Side-chain swaps in a minibinder designed against an McjB domain protein

The starting design is a 94-residue, three-helix minibinder that lays its third helix along the target, a microcin J25-processing protein McjB C-terminal domain-containing protein from Actinomycetes. All structures and outcomes described here are computed predictions, and none comes from an experiment.

Target sequence: MTTPAVAEQAPRLPWYRQLAPRCAAGAARLLVRLPPARLHRVLGVVSKGSRPAGYAEVARARRSVVSVSTRCAGLGCLQRSVATVLLCRAHGRWADWCTGFRTEPFGAHAWVEAEGRPVDEPGELSVFRTVLAVRRPDGRRSTSDRPLRPSRGSRS

Starting design: MDLREEFRRRQRRLLREYRALARLLRRRARRGDDDDDEDEAMERVKASLKRLQGGGGSDDEFKIDFLFFSLGLQELVELIEEEEERRRRRRRRR

Predicted starting complex, target first:
């Protein structure tokens, strides 16, 4: 029983497993202060060299962020989505970071995707038009392409 | 439908909402009832609005700035509603 005062009935997260999600949430809090273009660039750089995460892995990361940060649980979706991708990146994996609009009824949202679909989002996000995203592999953004690195016999 | 025209139709509604929230937070500050999270979120909203109003850039820049202004407003509303619920609980406890 590591967190008996937490409202959630999931006492299986010992305190030492809370450090990485807390760091990710803290870093995300700082990153969301950036102008959108800079945030997009930073996440693009951070995503380089990572491999796409699976759905279950992203879902676990997202839940961990929500469980350790009241801001990510009760704040808007932007900090939560950024914290989730950072936590996945710390394990060498990437959750696709997405933001977009729905026009009817109007709504803006930030979320993460794995295996081509939104992870743990209530309702349907199929009606949202993606506006700004960082994906792996990302063939759609001209500025975030991963450069092809020739392997000279497995050395640099 | 032109996406820029969609944003213009929504912009007037969002600006009314922004003004209402700004008035609410100013009243709370005068009473000494500030909340750090609300103030931080409001600063982000102000910054995003400034970019949106000061931009003469491409349609993509306008769209992105509008998106982030919208996200900031939605977050601010959620924070304010949470704080109001906390204050209501404290009053009932007394």
């Amino acid at each position: 029983m590591t967190t008996p005062a937490v409202a959630e009935q999931a006492p299986r997260l010992p305190w030492y497993r809370q450090l990485a999600p807390r760091c990710a949430a803290g870093a995300a809090r700082l990153l969301v202060r950036l102008p959108p273009a800079r945030l997009h660039r930073v996440l693009g750089v951070v995503s380089k060299g990572s491999r796409p995460a699976g759905y279950a892995e992203v879902a676990r990361a997202r839940r961990s962020v929500v469980s350790v940060s009241t801001r990510c649980a009760g704040l808007g979706c932007l900090q939560r989505s950024v914290a989730t991708v950072l936590l996945c990146r710390a394990h060498g994996r990437w959750a696709d970071w997405c933001t977009g609009f729905r026009t009817e009824p109007f709504g803006a949202h930030a979320w993460v995707e794995a295996e081509g679909r939104p992870v743990d989002e209530p309702g349907e996000l199929s009606v949202f038009r993606t506006v700004l995203a960082v994906r792996r592999p990302d063939g759609r953004r001209s500025t975030s392409d991963r450069p092809l690195r020739p392997s000279r016999g497995s050395r640099s | 439908m032109d996406l820029r025209e969609e944003f213009r139709r929504r912009q007037r509604r969002l600006l009314r909402e922004y003004r209402a929230l700004a008035r609410l937070l100013r009243r709370r500050a005068r009473r000494g009832d500030d909340d750090d999270d609300e103030d931080e979120a409001m600063e982000r909203v102000k910054a995003s609005l400034k970019r949106l109003q000061g931009g003469g850039g491409s349609d993509d820049e306008f769209k992105i700035d509008f998106l982030f202004f919208s996200l900031g407003l939605q977050e601010l509303v959620e924070l304010i509603e949470e704080e109001e619920e906390r204050r209501r609980r404290r009053r009932r406890r007394r």

On binder helix 3, I64, L67, F68 and L71 cover a largely nonpolar target surface that includes P36, L39, L78, F101, A108, V131 and L132. Helix 1 flanks it, with F7 on target F101 and R10 on target F106. From helix 2, D37 and E40 form salt bridges with target arginines, while R44 and R51 rest on the target stretch from V32 to P36. Each design is made from, and compared with, the best one so far, called the baseline.

(1) Swapping F to V at position 68 and E to D at position 75 gives a large predicted loss. Binder F68 reaches target P36, L39, L78 and L132, whereas the small valine keeps only P36. Binder E75 lies against target L75 and G76, but the shorter aspartate just grazes L75. Binder F7, R44 and R51 also lose contacts. Underfilling the nonpolar patch is a plausible cause, though the two swaps cannot be separated. Neither is kept.

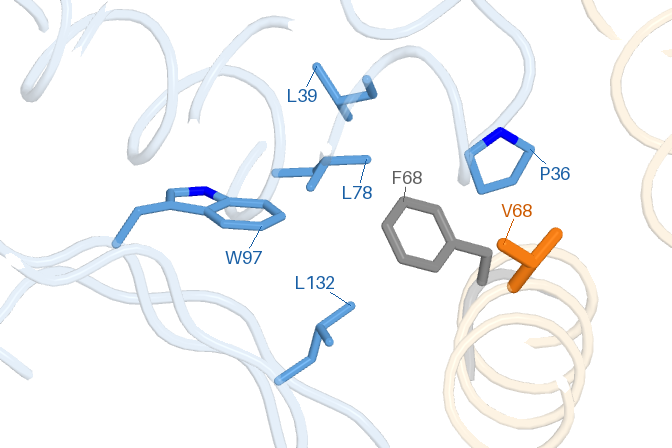
F to V at position 68, with the old side chain in gray, the new one in orange, and target P36, L39, L78, W97 and L132 in blue. Only one of the repeated predictions is pictured each time, with dashes for its possible hydrogen bonds; the discussion ignores those that don't recur across predictions.

(2) With R to S at position 51 and D to Y at position 65, the design is predicted to bind far more weakly. The long binder R51 rests on target P35 and P36, while serine finds no lasting partner. Binder D65 only brushes target P36, but the tyrosine meets target F106, G107 and A108, and the binder sits differently. The new aromatic contacts thus belong to another, poorer predicted arrangement, and the baseline stays.

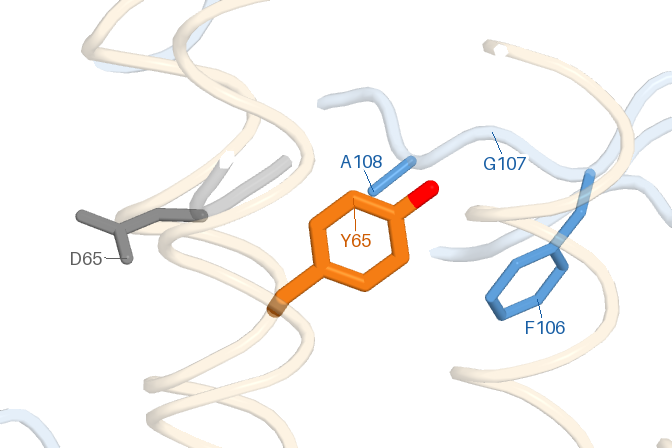
D to Y at position 65 near target F106, G107 and A108, with the old binder laid onto the new pose.

(3) The combination of F to L at position 7, R to F at position 10 and F to K at position 68 is computed to be strongly unfavorable. Binder L7 keeps target F101 and adds F106, while binder F10 touches target T103 and F106 without arginine's hydrogen bond. Binder K68 hydrogen-bonds to the backbone of target V32 and L34 and retains P36, but leaves L39, L78 and L132. As in design 1, losing the ring at position 68 may be costly, and polar bonds do not appear to compensate. The swaps are dropped.

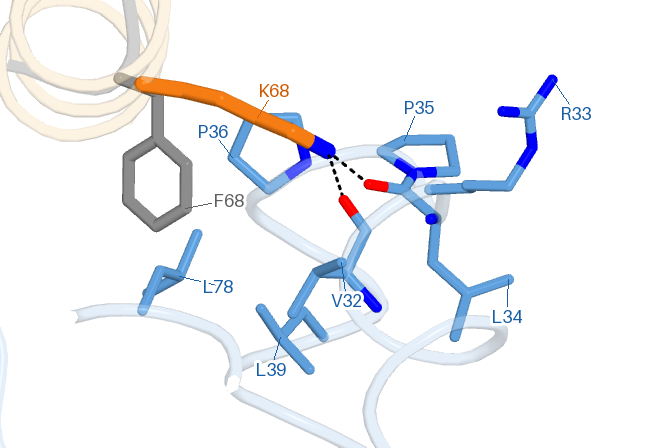
F to K at position 68, with target V32, R33, L34, P35, P36, L39 and L78.

(4) Changing E to A at position 6 and Q to S at position 74 makes a much poorer predicted binder. In the baseline, binder E6 skims target T103, and binder Q74 lies on target A108 and hydrogen-bonds to its backbone. Both replacements are shorter, but the variant cannot be placed reliably on the target, so no new contacts explain the loss. The baseline is unchanged.

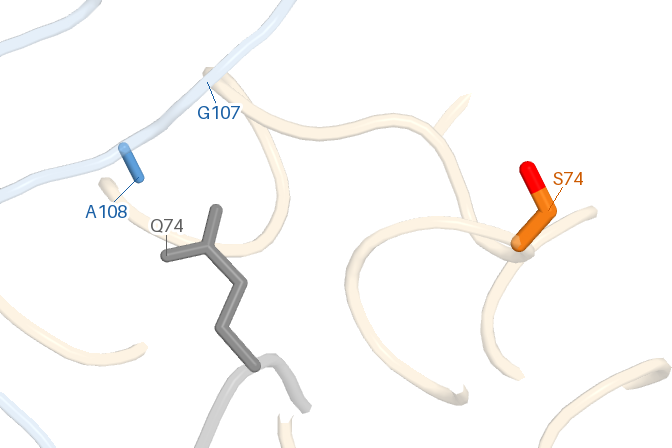
Q to S at position 74 beside target G107 and A108, with the variant laid onto the earlier design's pose.

(5) Swapping L to F at position 14 and D to R at position 65 leaves predicted binding about the same. On helix 1, the larger F14 settles against target F106, which leucine hardly reaches. Binder R65 has no stable partner. Elsewhere, binder E40 loses its salt bridge to target R33, and binder R44 nears the like-charged target R71. These effects may offset one another or simply be small, and the swaps are not carried forward.

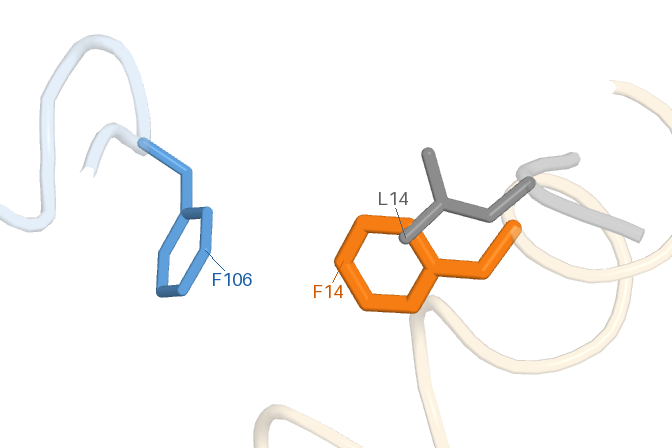
L to F at position 14, with target F106.

(6) A design with D to R at position 65 and Q to M at position 74 is predicted to bind much worse. The methionine side chain cannot make the hydrogen bond from binder Q74 to target A108. Since R65 is tolerated in design 5, position 74 or the pairing may be responsible, but there is no dependable structure of the complex to confirm this. Both swaps are discarded.

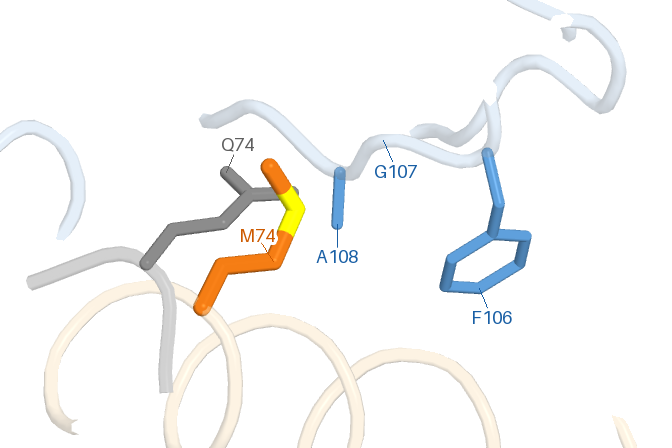
Q to M at position 74, with target F106, G107 and A108.

(7) Together, E to A at position 6 and F to I at position 7 bring a large predicted loss. The swaps remove a glutamate at the edge of target T103 and an aromatic ring lying on target F101. The variant's placement is uncertain, so the cause is too. Alanine at position 6 also appears in design 4, but is never tested alone. The baseline holds.

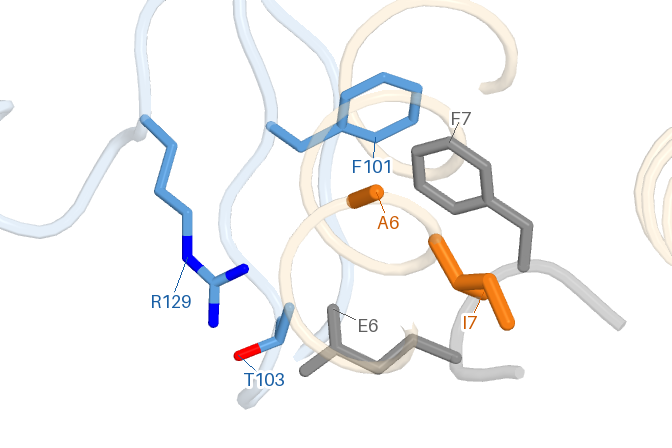
F to I at position 7 and E to A at position 6 near target F101, T103 and R129, with the variant laid onto the earlier design's pose.

(8) With R to L at position 28, Q to M at position 74 and R to A at position 92, the design is predicted to bind worse. Binder positions 28 and 92 make no lasting target contact before or after. Binder M74 still touches target A108, without the hydrogen bond. Binder F68 gains target W97, but F7 and R10 on helix 1 lose their hold on target F101, T103 and F106. That loosening may contribute to the loss, and the swaps are not kept.

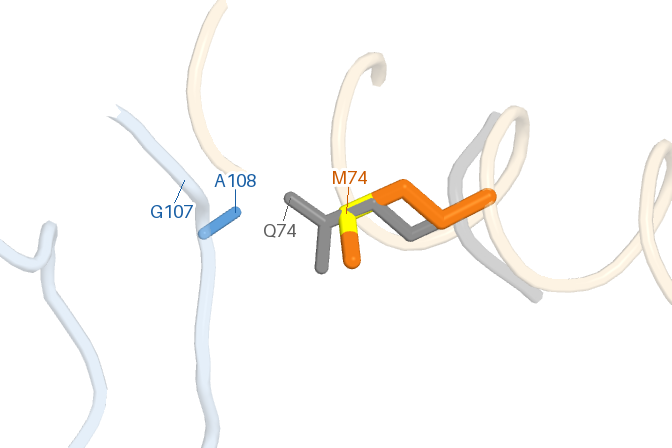
Q to M at position 74, with target G107 and A108.

(9) Swapping E to R at position 6 and E to D at position 40 is computed to be highly unfavorable. Binder E40 pairs with target R29 and R33 in the baseline. Aspartate has the same charge but less reach, while the other swap reverses a charge near target T103. Either could matter, and no trustworthy pose emerges to distinguish them. The starting design remains the baseline.

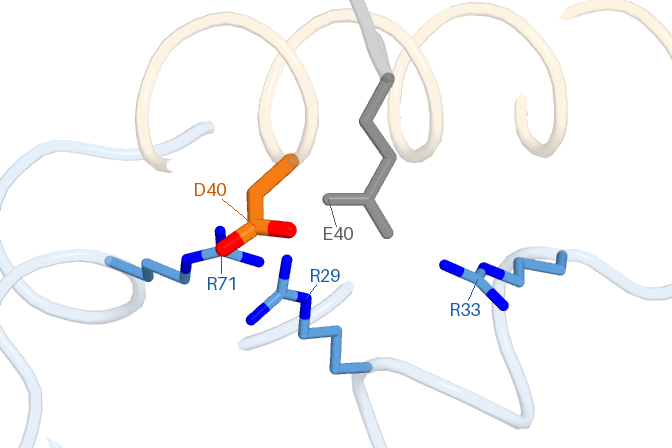
E to D at position 40 near target R29, R33 and R71, with the variant laid onto the earlier design's pose.

(10) The pair R to K at position 10 and L to F at position 14 is computed to be roughly neutral. Binder K10 stays on target F106 but lacks arginine's hydrogen bond to the backbone of target T103. Binder F14 again meets target F106. The hydrogen bond therefore seems dispensable, at least with the extra ring present. Neither swap is adopted.

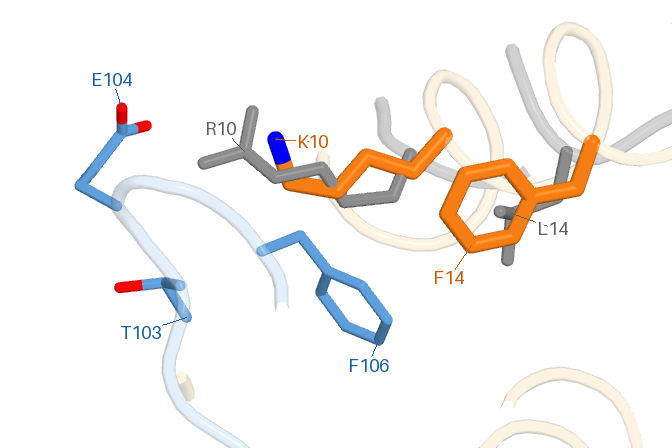
R to K at position 10 and L to F at position 14, with target T103, E104 and F106.

(11) With E to Q at position 6, L to V at position 67 and L to M at position 71, the design is predicted to bind more tightly. Binder Q6 skims target T103, as glutamate does. The smaller V67 gives up target T99 but keeps G100, F101, A108 and V131. Binder M71, longer and more flexible than leucine, retains target A108 and H109 and adds C77 and A110. Binder I64 gains target V131, and binder F68 gains target W97. Against this, the binder loses the hydrogen bonds of R10 and Q74 and the contact of F66 with target F101, and its R44 nears target R71. A closer nonpolar fit along helix 3 may outweigh these costs, although no single swap can take the credit. All three enter the new baseline.

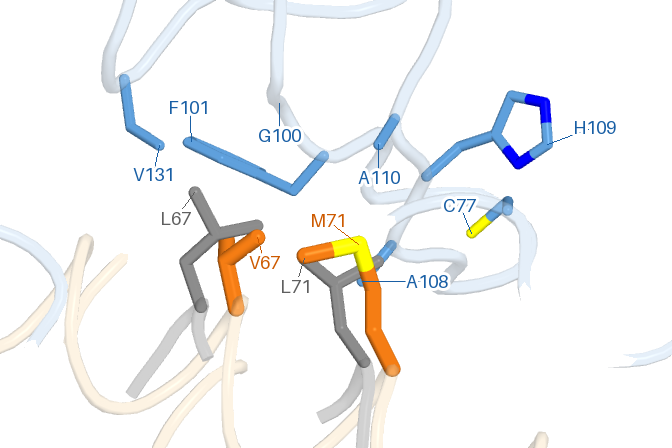
L to V at position 67 and L to M at position 71, with target C77, G100, F101, A108, H109, A110 and V131.

(12) Changing R to L at position 44 and R to F at position 51 yields a far poorer predicted binder. Binder R44 lies on target V32 and R33, and binder R51 on target P35 and P36. Neither replacement holds a contact. Binder S70 gains target F106, but binder F68 loses target L39. The arginines' long, flexible chains may provide reach that is worth more than relieving the repulsion from target R71. Both arginines are retained.

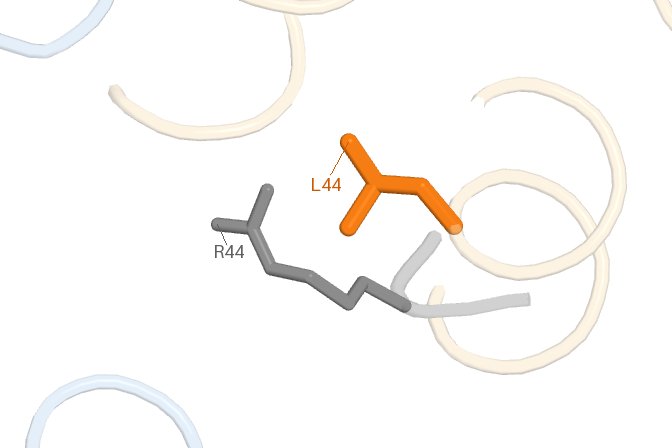
R to L at position 44, with the old binder laid onto the new pose and no target residue close enough to be drawn.

(13) Swapping D to L at position 37, K to L at position 63 and E to K at position 75 makes little predicted difference. Binder L37 trades salt bridges with target R29 and R71 for simple contact with R71. Binder L63 removes a positive charge near target R129 and meets F101. Binder K75 loses a salt bridge to target R71, but stays on L75 and G76 and hydrogen-bonds to the backbone of A73. Binder Q74 also regains its bond to target A108. The gains may balance the lost charge pairs, and the baseline stays.

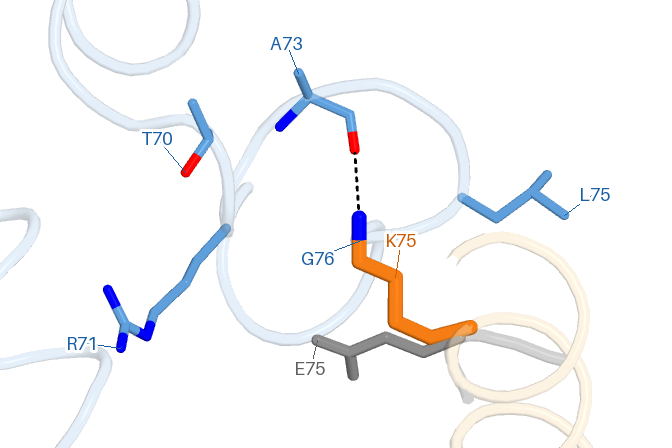
E to K at position 75, with target T70, R71, A73, L75 and G76.

(14) A design with L to I at position 3, R to I at position 10 and D to E at position 37 is predicted to bind about as well as the baseline. Binder L3 rests on target F101, whereas isoleucine only grazes T103. Binder I10 still covers target F106, suggesting that this contact needs no charge. Binder E37 keeps the salt bridge to target R71 but not the one to R29. None of the swaps is kept.

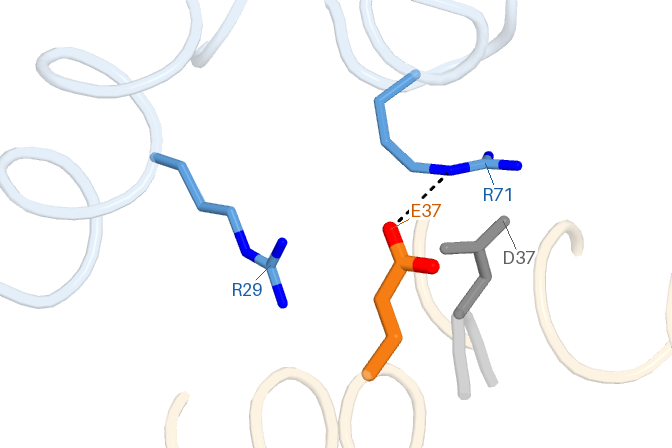
D to E at position 37, with target R29 and R71.

(15) After L to F at position 3, R to K at position 10 and D to H at position 37, predicted binding is essentially unchanged. Binder position 3 loses target F101, while binder K10 keeps target F106. Binder H37 lies against target R71 and hydrogen-bonds to it, in place of aspartate's salt bridges. These flanking positions appear tolerant, and design 11 remains the baseline.

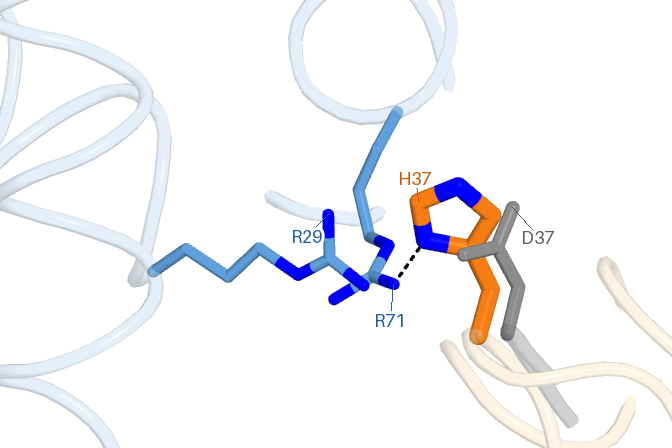
D to H at position 37, with target R29 and R71.

(16) Swapping S to D at position 70 and Q to M at position 74 gives a predicted gain. Binder S70 only brushes target F106 and A108, whereas aspartate sits against A108. Binder position 74 shifts from a faint contact with target A108 to a faint one with target L75. These modest changes do not fully explain the gain. Unlike in designs 6 and 8, methionine here replaces a glutamine that already lacks its hydrogen bond, which may lower the cost, but its effect cannot be separated from that of D70. Both swaps are kept.

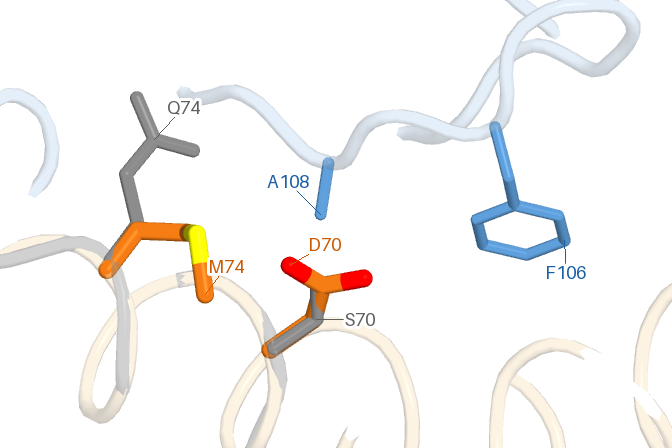
S to D at position 70 and Q to M at position 74, with target F106 and A108.

Design 16 is the best overall, carrying Q6, V67, D70, M71 and M74. It is predicted to bind far better than the starting design, and its interface is modelled with confidence.

Final design: MDLREQFRRRQRRLLREYRALARLLRRRARRGDDDDDEDEAMERVKASLKRLQGGGGSDDEFKIDFVFFDMGLMELVELIEEEEERRRRRRRRR

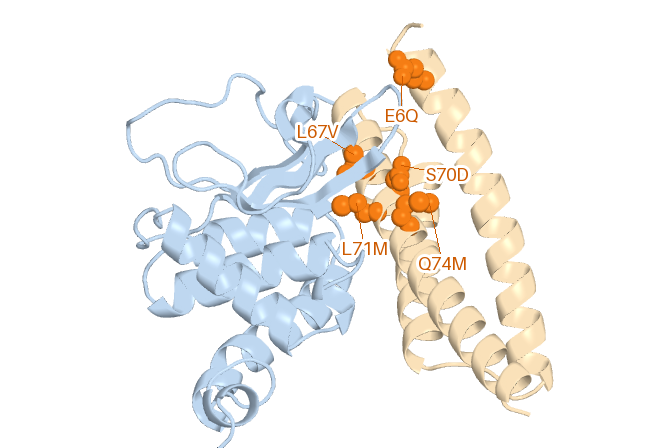
The final complex, with the target in pale blue, the binder in pale orange and the side chains that differ from the start as orange spheres.

The predictions favor a nonpolar face on binder helix 3. A large aromatic residue at position 68 spans target P36, L39, L78, W97, T99 and L132, supported by binder I64 and F66. A compact valine at 67 together with a flexible methionine at 71 suits the surface around target A108, and in that setting binder D70 and M74 are favored as a pair.

On the flanks, the predictions favor keeping binder F7 against target F101 and F106, glutamate at 40 facing the target's arginines, and long arginines at 44 and 51 over target V32, P35 and P36. Binder positions 3, 10, 14, 37 and 63 tolerate the alternatives seen in the neutral designs, and position 75 accepts a long side chain of either charge. The swaps to avoid, each seen only in combination, are chiefly a small or charged residue at 68, replacement of the arginines at 44 and 51, and shorter acids at 40 or 75.